# Nanobody substitutions against the chaperone TorD

Target, the molecular chaperone TorD from Eggerthella sinensis: MEQHEREEVTAVNAARKGFYEFLASVYKLELTDEQIATVATQALPLDDEYVGGGYAQVKEYLRHRDSGTRQELAVDYARVFLCAGMYEQMTAPPYESVYTSEEHLLMQDARDAVLAFYRGEELDLPADNTTPEDHLSFEFQFMAKLVERAQAALEAGDETRYEELCAKQRAFYDEHLAPWVPHLCADVRAYARTGFYRGIADVTEGFLKLEGEILALCARAA

Starting nanobody (VHH): DVQLVESGGGLVQAGGSLRLSCAASGFLFRLYRMYWGRQAPGKGREWVSDISLSGSRTYYASSVKGRFTISRDNAKNTLYLQMNNLKPEDTALYYCVKGPFILFSSPEVWGQGTQVTVSS

A model of the two together, with the target as the first chain:
Amino acid sequence: MEQHEREEVTAVNAARKGFYEFLASVYKLELTDEQIATVATQALPLDDEYVGGGYAQVKEYLRHRDSGTRQELAVDYARVFLCAGMYEQMTAPPYESVYTSEEHLLMQDARDAVLAFYRGEELDLPADNTTPEDHLSFEFQFMAKLVERAQAALEAGDETRYEELCAKQRAFYDEHLAPWVPHLCADVRAYARTGFYRGIADVTEGFLKLEGEILALCARAA
Amino acid sequence: DVQLVESGGGLVQAGGSLRLSCAASGFLFRLYRMYWGRQAPGKGREWVSDISLSGSRTYYASSVKGRFTISRDNAKNTLYLQMNNLKPEDTALYYCVKGPFILFSSPEVWGQGTQVTVSS
């Protein structure tokens, strides 16, 4: 691999890791004032085919931000993702098992399956964790960790480990993200009241389409 | 040193066909969306077609849909445009374009272009 190609792979991995970490944070908790300011002021890829339209919607919402914006976003987060104060069918709970079980219930086979992936990389959630392991924030954090480890393998010249980690990213994407996250995104678009969360849904789905194209180049896990 | 070298242009009669190629180097070709643009005499630059990283998704301007086919060979770092049923209004300088890097604001990179001239 030529030096400029290694630099490009490194840049892509850094961006993908950062993107998974960003989306994980957006789905895990309501935004802080610092996070709102960061998104409002950072350069974003507004012309990108996959994520540009969603980011444009987010930036448009934030162009009109004021002292009430944090509270507005917190209320929308609670209503859509925490199911506060509304009918359950007008929400988008961010758990894989909700969208993949026959009964649409938490703590089903999806939880056990993602745990097996986490443990296969010797990753454990905090001992005091009370959030189901198939929450989207944890699944995105796991992808971010896989990307980080793949980058470390690339830097160490460990091609076997790099290829293994790429195949694992593909397997996790195919088995635990692609089957359900587009349905979550559709529900967020339907039920969120802010252009922020509707835009985030578009960004999430667009990013996963891009990830699907990137990861299709990886070998399948053995 | 990003380089985009177009070839395959020329003079063709209306109804004819041409196949454009773009040899790419200096970047990891498979990680970029690629597209063809064109500029007719006295006109601004126009998007013709674009293609996703893997080639799984292709898009066309309404003026060329059904007549032009974009493709890529990631193993050869080459972008293609098959142009069938050419019309005089297709006369233009055709450019290979490297799209922005994903998740970054970066400028597009345009090649030098290859001339296509369609006689009536």
């Amino acid at each position: 691999m030529e030096q400029h190609e290694r630099e490009e792979v490194t840049a892509v991995n850094a961006a993908r890791k950062g993107f998974y970490e960003f989306l994980a944070s957006v789905y895990k908790l309501e935004l802080t004032d610092e996070q709102i300011a960061t998104v409002a002021t950072q350069a974003l890829p507004l012309d990108d085919e996959y994520v540009g339209g969603g980011y444009a919607q987010v930036k448009e919402y934030l162009r009109h931000r004021d002292s009430g914006t944090r509270q507005e976003l917190a209320v929308d987060y609670a209503r859509v993702f925490l199911c506060a104060g509304m009918y359950e069918q007008m929400t988008a709970p961010p758990y894989e098992s909700v969208y993949t079980s026959e009964e649409h219930l938490l703590m089903q086979d999806a939880r056990d399956a993602v745990l097996a992936f986490y443990r296969g990389e010797e990753l454990d959630l905090p001992a005091d964790n009370t959030t189901p392991e198939d929450h989207l924030s944890f699944e995105f954090q796991f992808m971010a960790k896989l990307v980080e480890r793949a980058q470390a393998a690339l830097e160490a010249g460990d091609e076997t480990r790099y290829e293994e980690l790429c195949a694992k990213q593909r397997a996790f994407y195919d088995e635990h993200l692609a089957p359900w996250v587009p349905h979550l995104c559709a529900d967020v678009r339907a039920y969120a009241r802010t252009g922020f969360y509707r835009g985030i849904a578009d960004v999430t789905e667009g990013f996963l389409k891009l990830e699907g194209e990137i990861l299709a180049l990886c070998a399948r896990a053995a | 040193d990003v380089q985009l070298v177009e070839s395959g242009g020329g003079l063709v009669q209306a109804g004819g066909s041409l196949r454009l190629s773009c040899a790419a180097s200096g970047f990891l070709f498979r990680l970029y969306r690629m597209y063809w643009g064109r500029q007719a005499p006295g006109k601004g630059r126009e998007w013709v077609s674009d293609i996703s990283l893997s080639g799984s998704r292709t898009y066309y301007a309404s003026s060329v849909k059904g007549r032009f086919t974009i493709s890529r060979d990631n193993a050869k770092n080459t972008l293609y445009l098959q142009m069938n049923n050419l019309k005089p209004e297709d006369t233009a300088l055709y450019y290979c374009v490297k799209g922005p890097f994903i998740l970054f604001s970066s400028p597009e990179v345009w090649g030098q272009g290859t001339q296509v001239t369609v006689s009536s």

The site on TorD was a largely helical, hydrophobic patch (Ala11, Val12, Ala15, Phe19, Val51, Phe207, Leu210, Ile214) bordered by acidic Glu5, Glu8, Glu49 and Glu213. The nanobody's CDR3 covered the patch, while CDR1 and CDR2 met the glutamates.

Structures and binding effects alike were computed, not measured. Each mutant was compared with its parent, the best design up to that point. Numbering is sequential along each chain.

## F101G and F104G

Glycine replaced two CDR3 residues: Phe101, which lay against target Ala11 and Val12, and Phe104, against Ala11 and Ala15. Predicted binding was essentially unchanged, so the parent stayed. The glycines only grazed TorD, but binder Arg33 gained contacts with target Tyr50. Either the rings contributed little or shifts elsewhere compensated.

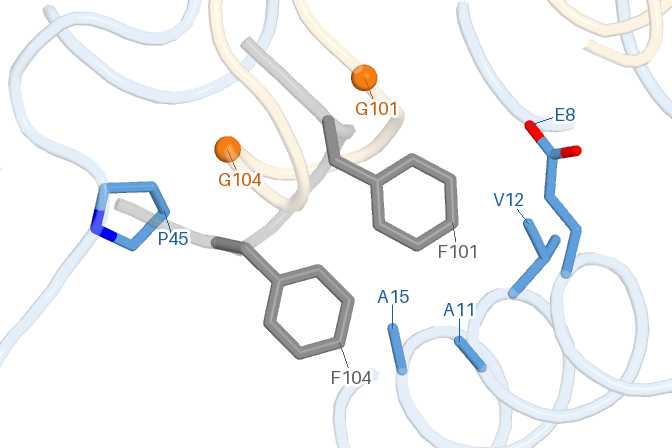
F101G and F104G near target Ala11, Val12 and Ala15, with old side chains gray, new ones orange and target residues blue. The close-ups each come from a single predicted structure, whose polar contacts are dashed; the text follows the consensus of the predictions, so the two can differ.

## F101L and F104V

The same phenylalanines, over target Ala11, Val12 and Ala15, became leucine and valine. This mutant outperformed the parent in silico and replaced it. Leu101 packed against target Glu8 and Val12, Val104 met Ala11, and binder Arg57 gained a salt bridge to target Glu213. Smaller aliphatic groups may have fitted this helix more comfortably than rings.

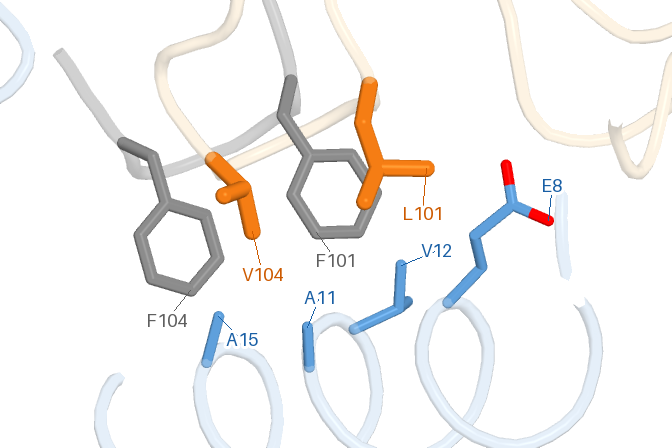
F101L and F104V beside target Glu8, Ala11, Val12 and Ala15.

## L103I

CDR3 Leu103, nestled among target Ala15, Arg16, Phe19 and Leu210, became isoleucine. Predicted binding was weaker. Ile103 kept those neighbors, but the binder's Arg57 salt bridge to target Glu213 disappeared. Branching nearer the backbone may have disturbed the fit.

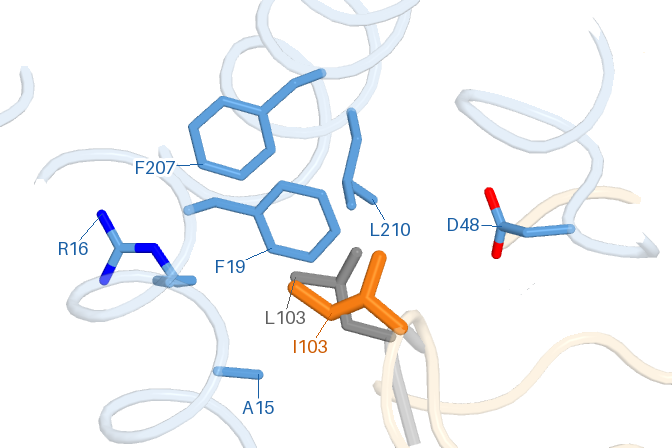
L103I among target Ala15, Arg16, Phe19 and Leu210.

## L28W

Tryptophan replaced CDR1 Leu28, which touched target Glu5 and Glu8 and made a backbone hydrogen bond to the latter. The substitution was computed to be unfavorable. Trp28 kept that bond and the Glu5 contact but leaned on target Met1 instead of Glu8, perhaps because it was too bulky for leucine's place.

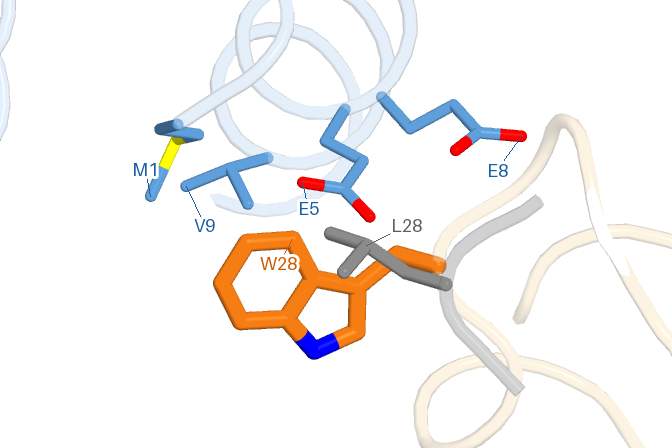
L28W with target Met1, Glu5 and Glu8.

## S52F, S56G and Y59V

Three CDR2 hydroxyl groups were removed: those of Ser52 and Ser56, hydrogen-bonded to target Glu213, and Tyr59, bonded to Glu49. The mutant performed about equally in silico, and the parent was retained. Phe52 rested on target Glu49 and Tyr50, while Gly56 and Val59 made little contact. New packing may have offset the lost polar bonds.

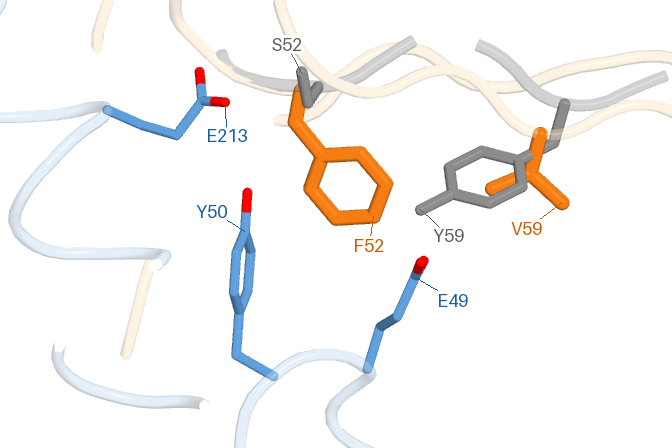
S52F and Y59V near target Glu49, Tyr50 and Glu213.

## Y32F, L53Y and S54T

These substitutions altered CDR1 Tyr32, hydrogen-bonded to target Glu8, and CDR2 Leu53 and Ser54, both bonded to target Glu213. Together they were predicted to boost binding and were carried forward. Phe32 stayed against Glu8 without the bond, Tyr53 reached target Tyr50 and Leu210, and Thr54 bonded to Glu213 while packing against it and Leu217. Broader nonpolar contact plausibly helped, though this mutant could not apportion credit.

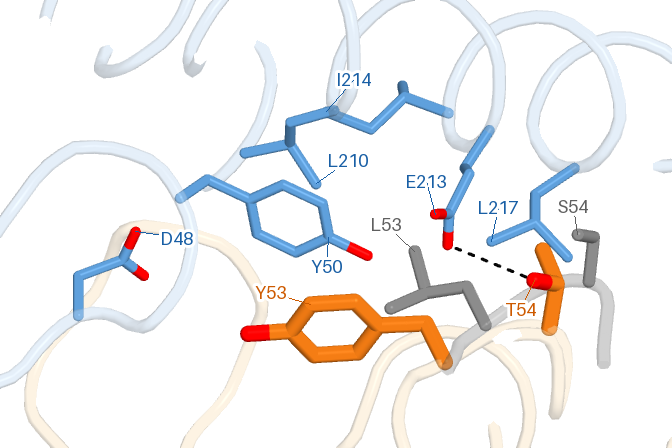
L53Y and S54T beside target Tyr50, Leu210, Glu213 and Leu217.

## L28Y and F32K

In CDR1, tyrosine replaced Leu28, which contacted target Glu5 and Glu8, and lysine replaced Phe32, which lay on Glu8. Predicted binding was far weaker. The nanobody could not be placed reliably, so there were no contacts to explain the loss.

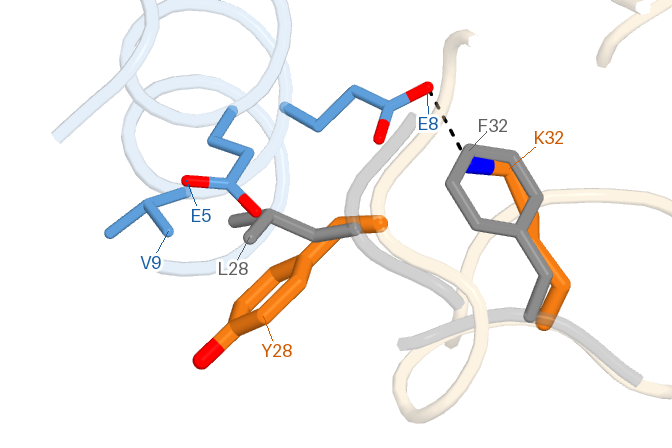
L28Y and F32K with target Glu5, Glu8 and Val9.

## F32Y

Binder Phe32, resting on target Glu8, reverted to tyrosine. This was expected to reduce affinity. The hydrogen bond to Glu8 returned, but binder Leu101 lost its Glu8 contact and binder Ser56 its bond to target Glu213. The hydroxyl's bond may not have repaid the cost of shedding water and shifting neighbors.

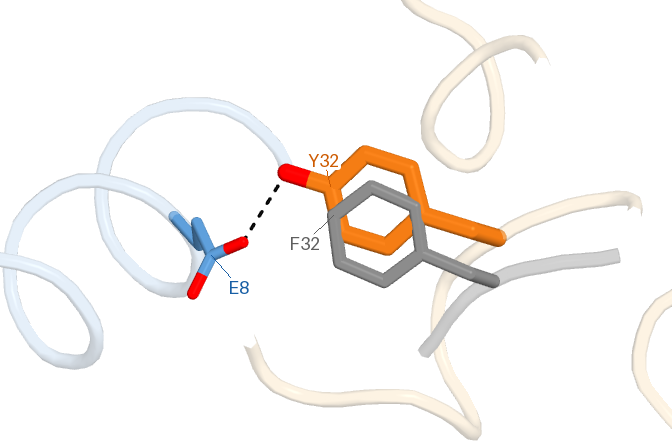
F32Y next to target Glu8.

## L31I, L101Q and I102L

Changes fell on CDR1 Leu31, which touched target Glu8, and on CDR3 Leu101 and Ile102, which together covered target Glu8, Val12, Leu210 and Ile214. The mutant underperformed severely in silico, and no dependable binding arrangement emerged. Polar glutamine beside Val12 was one possible cause, but none of the substitutions was isolated.

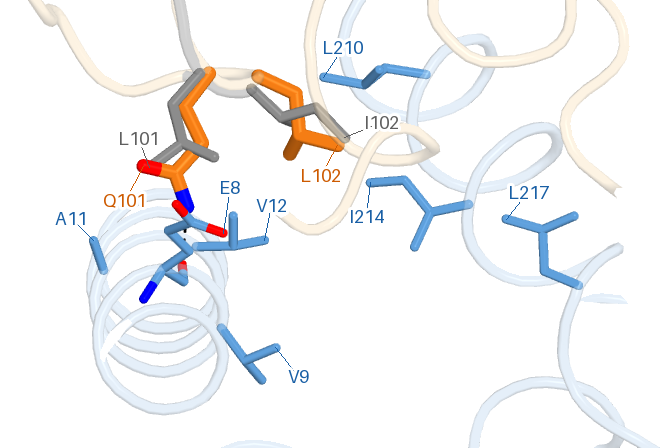
I102L and L101Q near target Glu8, Val12, Leu210 and Ile214.

## F27L, L31V and S52R

This mutant changed binder Phe27, which brushed target Glu8, Leu31, which packed against it, and Ser52, by now only loosely touching target Glu49, Tyr50 and Glu213. The set was computed to be highly unfavorable, and the complex was too uncertain to interpret. Smaller CDR1 residues may have undermined that loop, or arginine may have crowded CDR2.

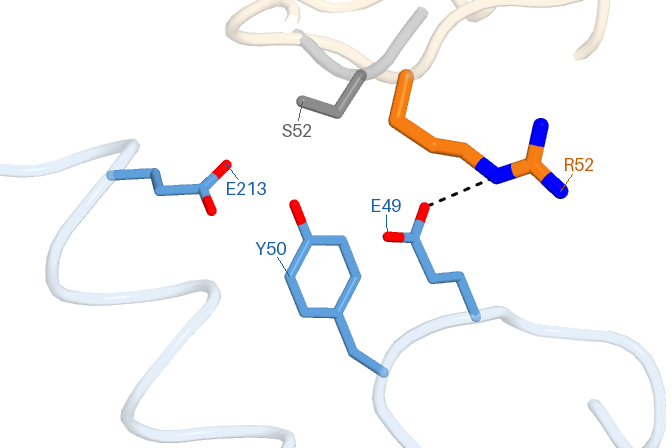
S52R with target Glu49, Tyr50 and Glu213.

## I102P

Proline replaced CDR3 Ile102, which sat on target Val12, Leu210 and Ile214. Predicted binding was stronger, and the mutant became the parent. Pro102 kept the same partners. Binder Ser52 and Tyr53 gained hydrogen bonds to target Glu213 as Ser56 lost its own, and binder Leu31 moved from target Glu8 to Val9. Because proline restricts the backbone, it may have held CDR3 in a suitable shape while remaining nonpolar.

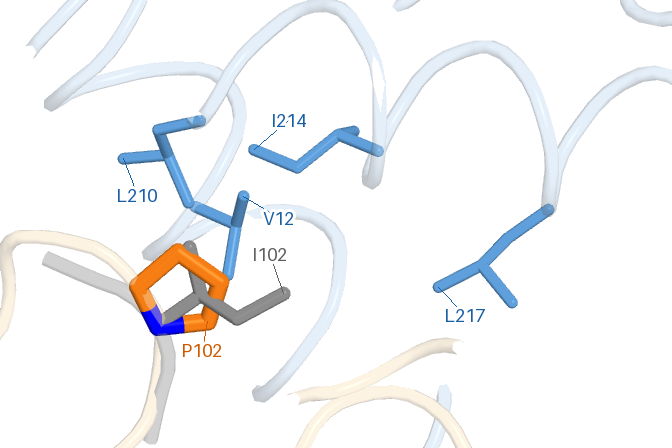
I102P against target Val12, Leu210 and Ile214.

## Y53S and L101S

Serine replaced binder Tyr53, which contacted target Leu210 and Glu213, and binder Leu101, which covered target Glu8 and Val12. The pair was predicted to diminish binding sharply. No trustworthy placement resulted, although lost hydrophobic contact was a plausible cause. Glycine at 101 had been tolerated in an earlier combination, so size there was unlikely to be the whole explanation.

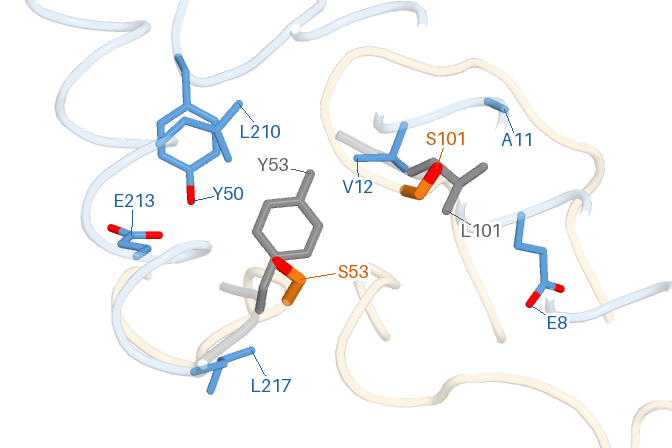
Y53S and L101S near target Glu8, Val12, Leu210 and Glu213.

## L28K

Binder Leu28, lying on target Glu5 with its backbone bonded to Glu8, became lysine. Expected affinity fell steeply. Lys28 kept both interactions and reached target Val9, but formed no salt bridge with the nearby glutamates. The contacts did not explain so large a loss.

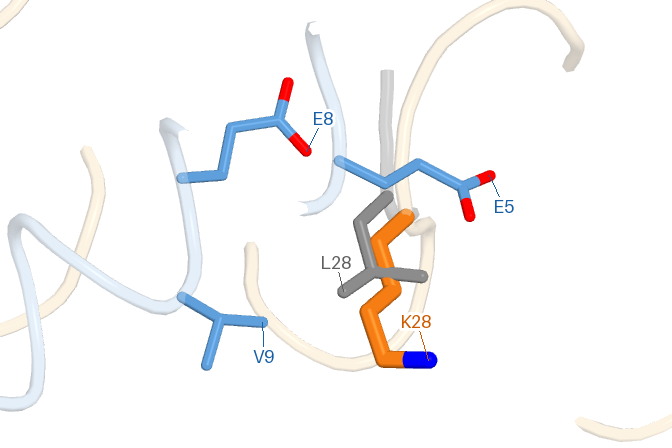
L28K beside target Glu5, Glu8 and Val9.

## Y53G and V104F

Binder Tyr53, against target Leu210 and Glu213, became glycine, and binder Val104, on target Ala11, reverted to phenylalanine. The mutant greatly underperformed in silico. Phe104 regained target Ala15, but Gly53 scarcely reached TorD, and binder Ser52 and the Thr54 backbone lost bonds to Glu213. CDR2 may have loosened, though the phenylalanine could also have contributed.

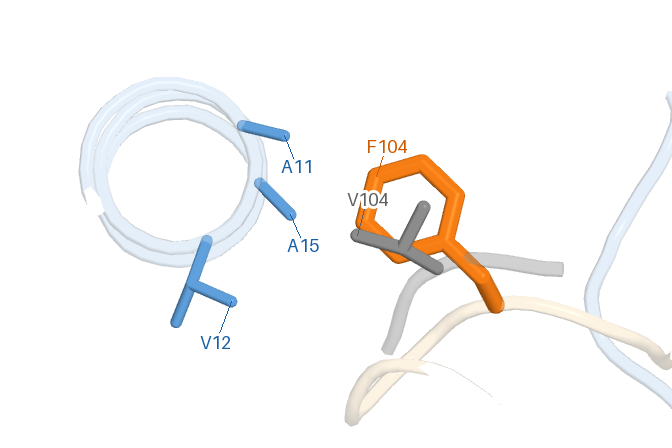
V104F over target Ala11, Val12 and Ala15.

## F32Y, Y53L and L101F

Three binder residues returned to their starting identities: Phe32, on target Glu8; Tyr53, on Leu210; and Leu101, on Glu8 and Val12. Predicted binding weakened. Tyr32 bonded to Glu8, Leu53 lay against target Glu213 instead of Leu210, and Phe101 traded Glu8 for Ala11. F32Y alone had been unfavorable, so the other reversions' share was unclear.

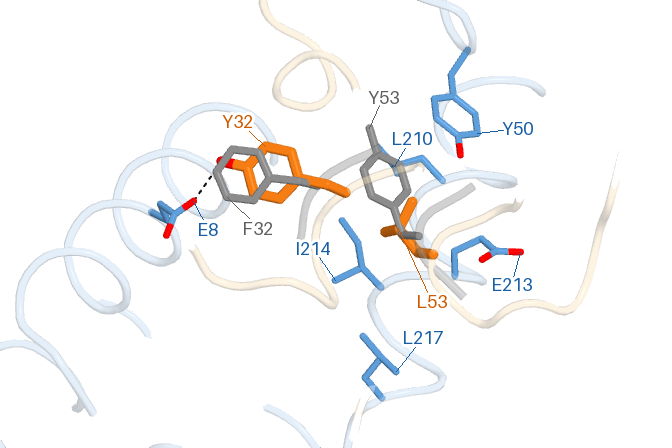
Y53L and F32Y with target Glu8, Leu210 and Glu213.

## G26T and L103F

Threonine replaced CDR1 Gly26, whose backbone bonded to target His4, and phenylalanine replaced CDR3 Leu103, surrounded by target Ala15, Arg16, Phe19, Val51, Phe207 and Leu210. The combination was expected to reduce affinity. Thr26 kept its bond, whereas Phe103 retained only Phe19, Phe207 and Leu210. This suggested a poorly fitting ring, without excluding a cost from Thr26.

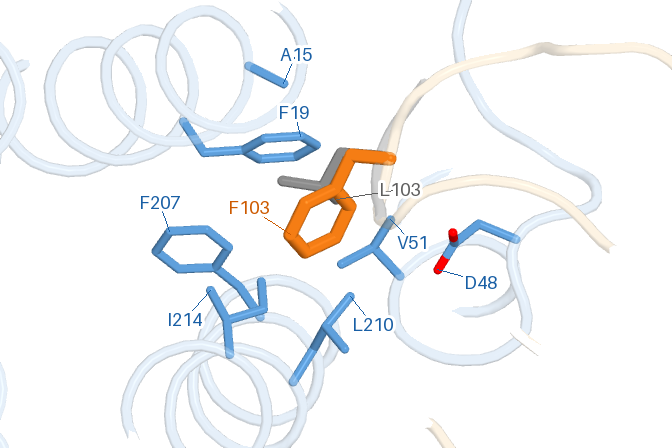
L103F among target Ala15, Phe19, Val51, Phe207 and Leu210.

## The final design and TorD's preferences

The best design combined Y32F, L53Y, S54T, F101L, I102P and F104V. It far outperformed the starting nanobody in silico, and its interface was predicted with moderate confidence.

Final nanobody: DVQLVESGGGLVQAGGSLRLSCAASGFLFRLFRMYWGRQAPGKGREWVSDISYTGSRTYYASSVKGRFTISRDNAKNTLYLQMNNLKPEDTALYYCVKGPLPLVSSPEVWGQGTQVTVSS

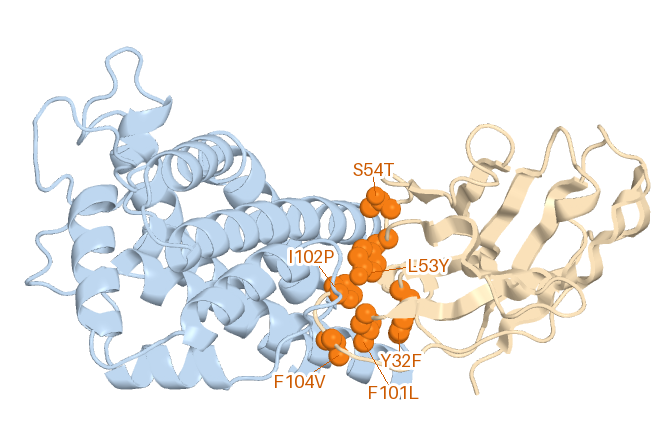
The final complex, with TorD pale blue, the nanobody pale orange and side chains that differ from the start as orange spheres.

The predictions favored a compact, nonpolar CDR3 on TorD's hydrophobic patch: proline at 102, leucine at 103, and the aliphatic pair Leu101 and Val104 alongside. In CDR2, they favored Tyr53 and Thr54, introduced together, which combined packing on target Leu210 and Leu217 with hydrogen bonds to Glu213. Binder positions 52, 56 and 59 tolerated one joint change. In CDR1, leucine at 28 and phenylalanine at 32 were preferred despite their acidic target neighbors.

The predictions argued against lysine or tryptophan at 28, a hydroxyl at 32 and isoleucine at 103. Combinations that put a very small residue at 53, a polar one at 101 or a ring at 103 also fared poorly. Even along the site's acidic border, well-fitted nonpolar packing was favored over added positive charge.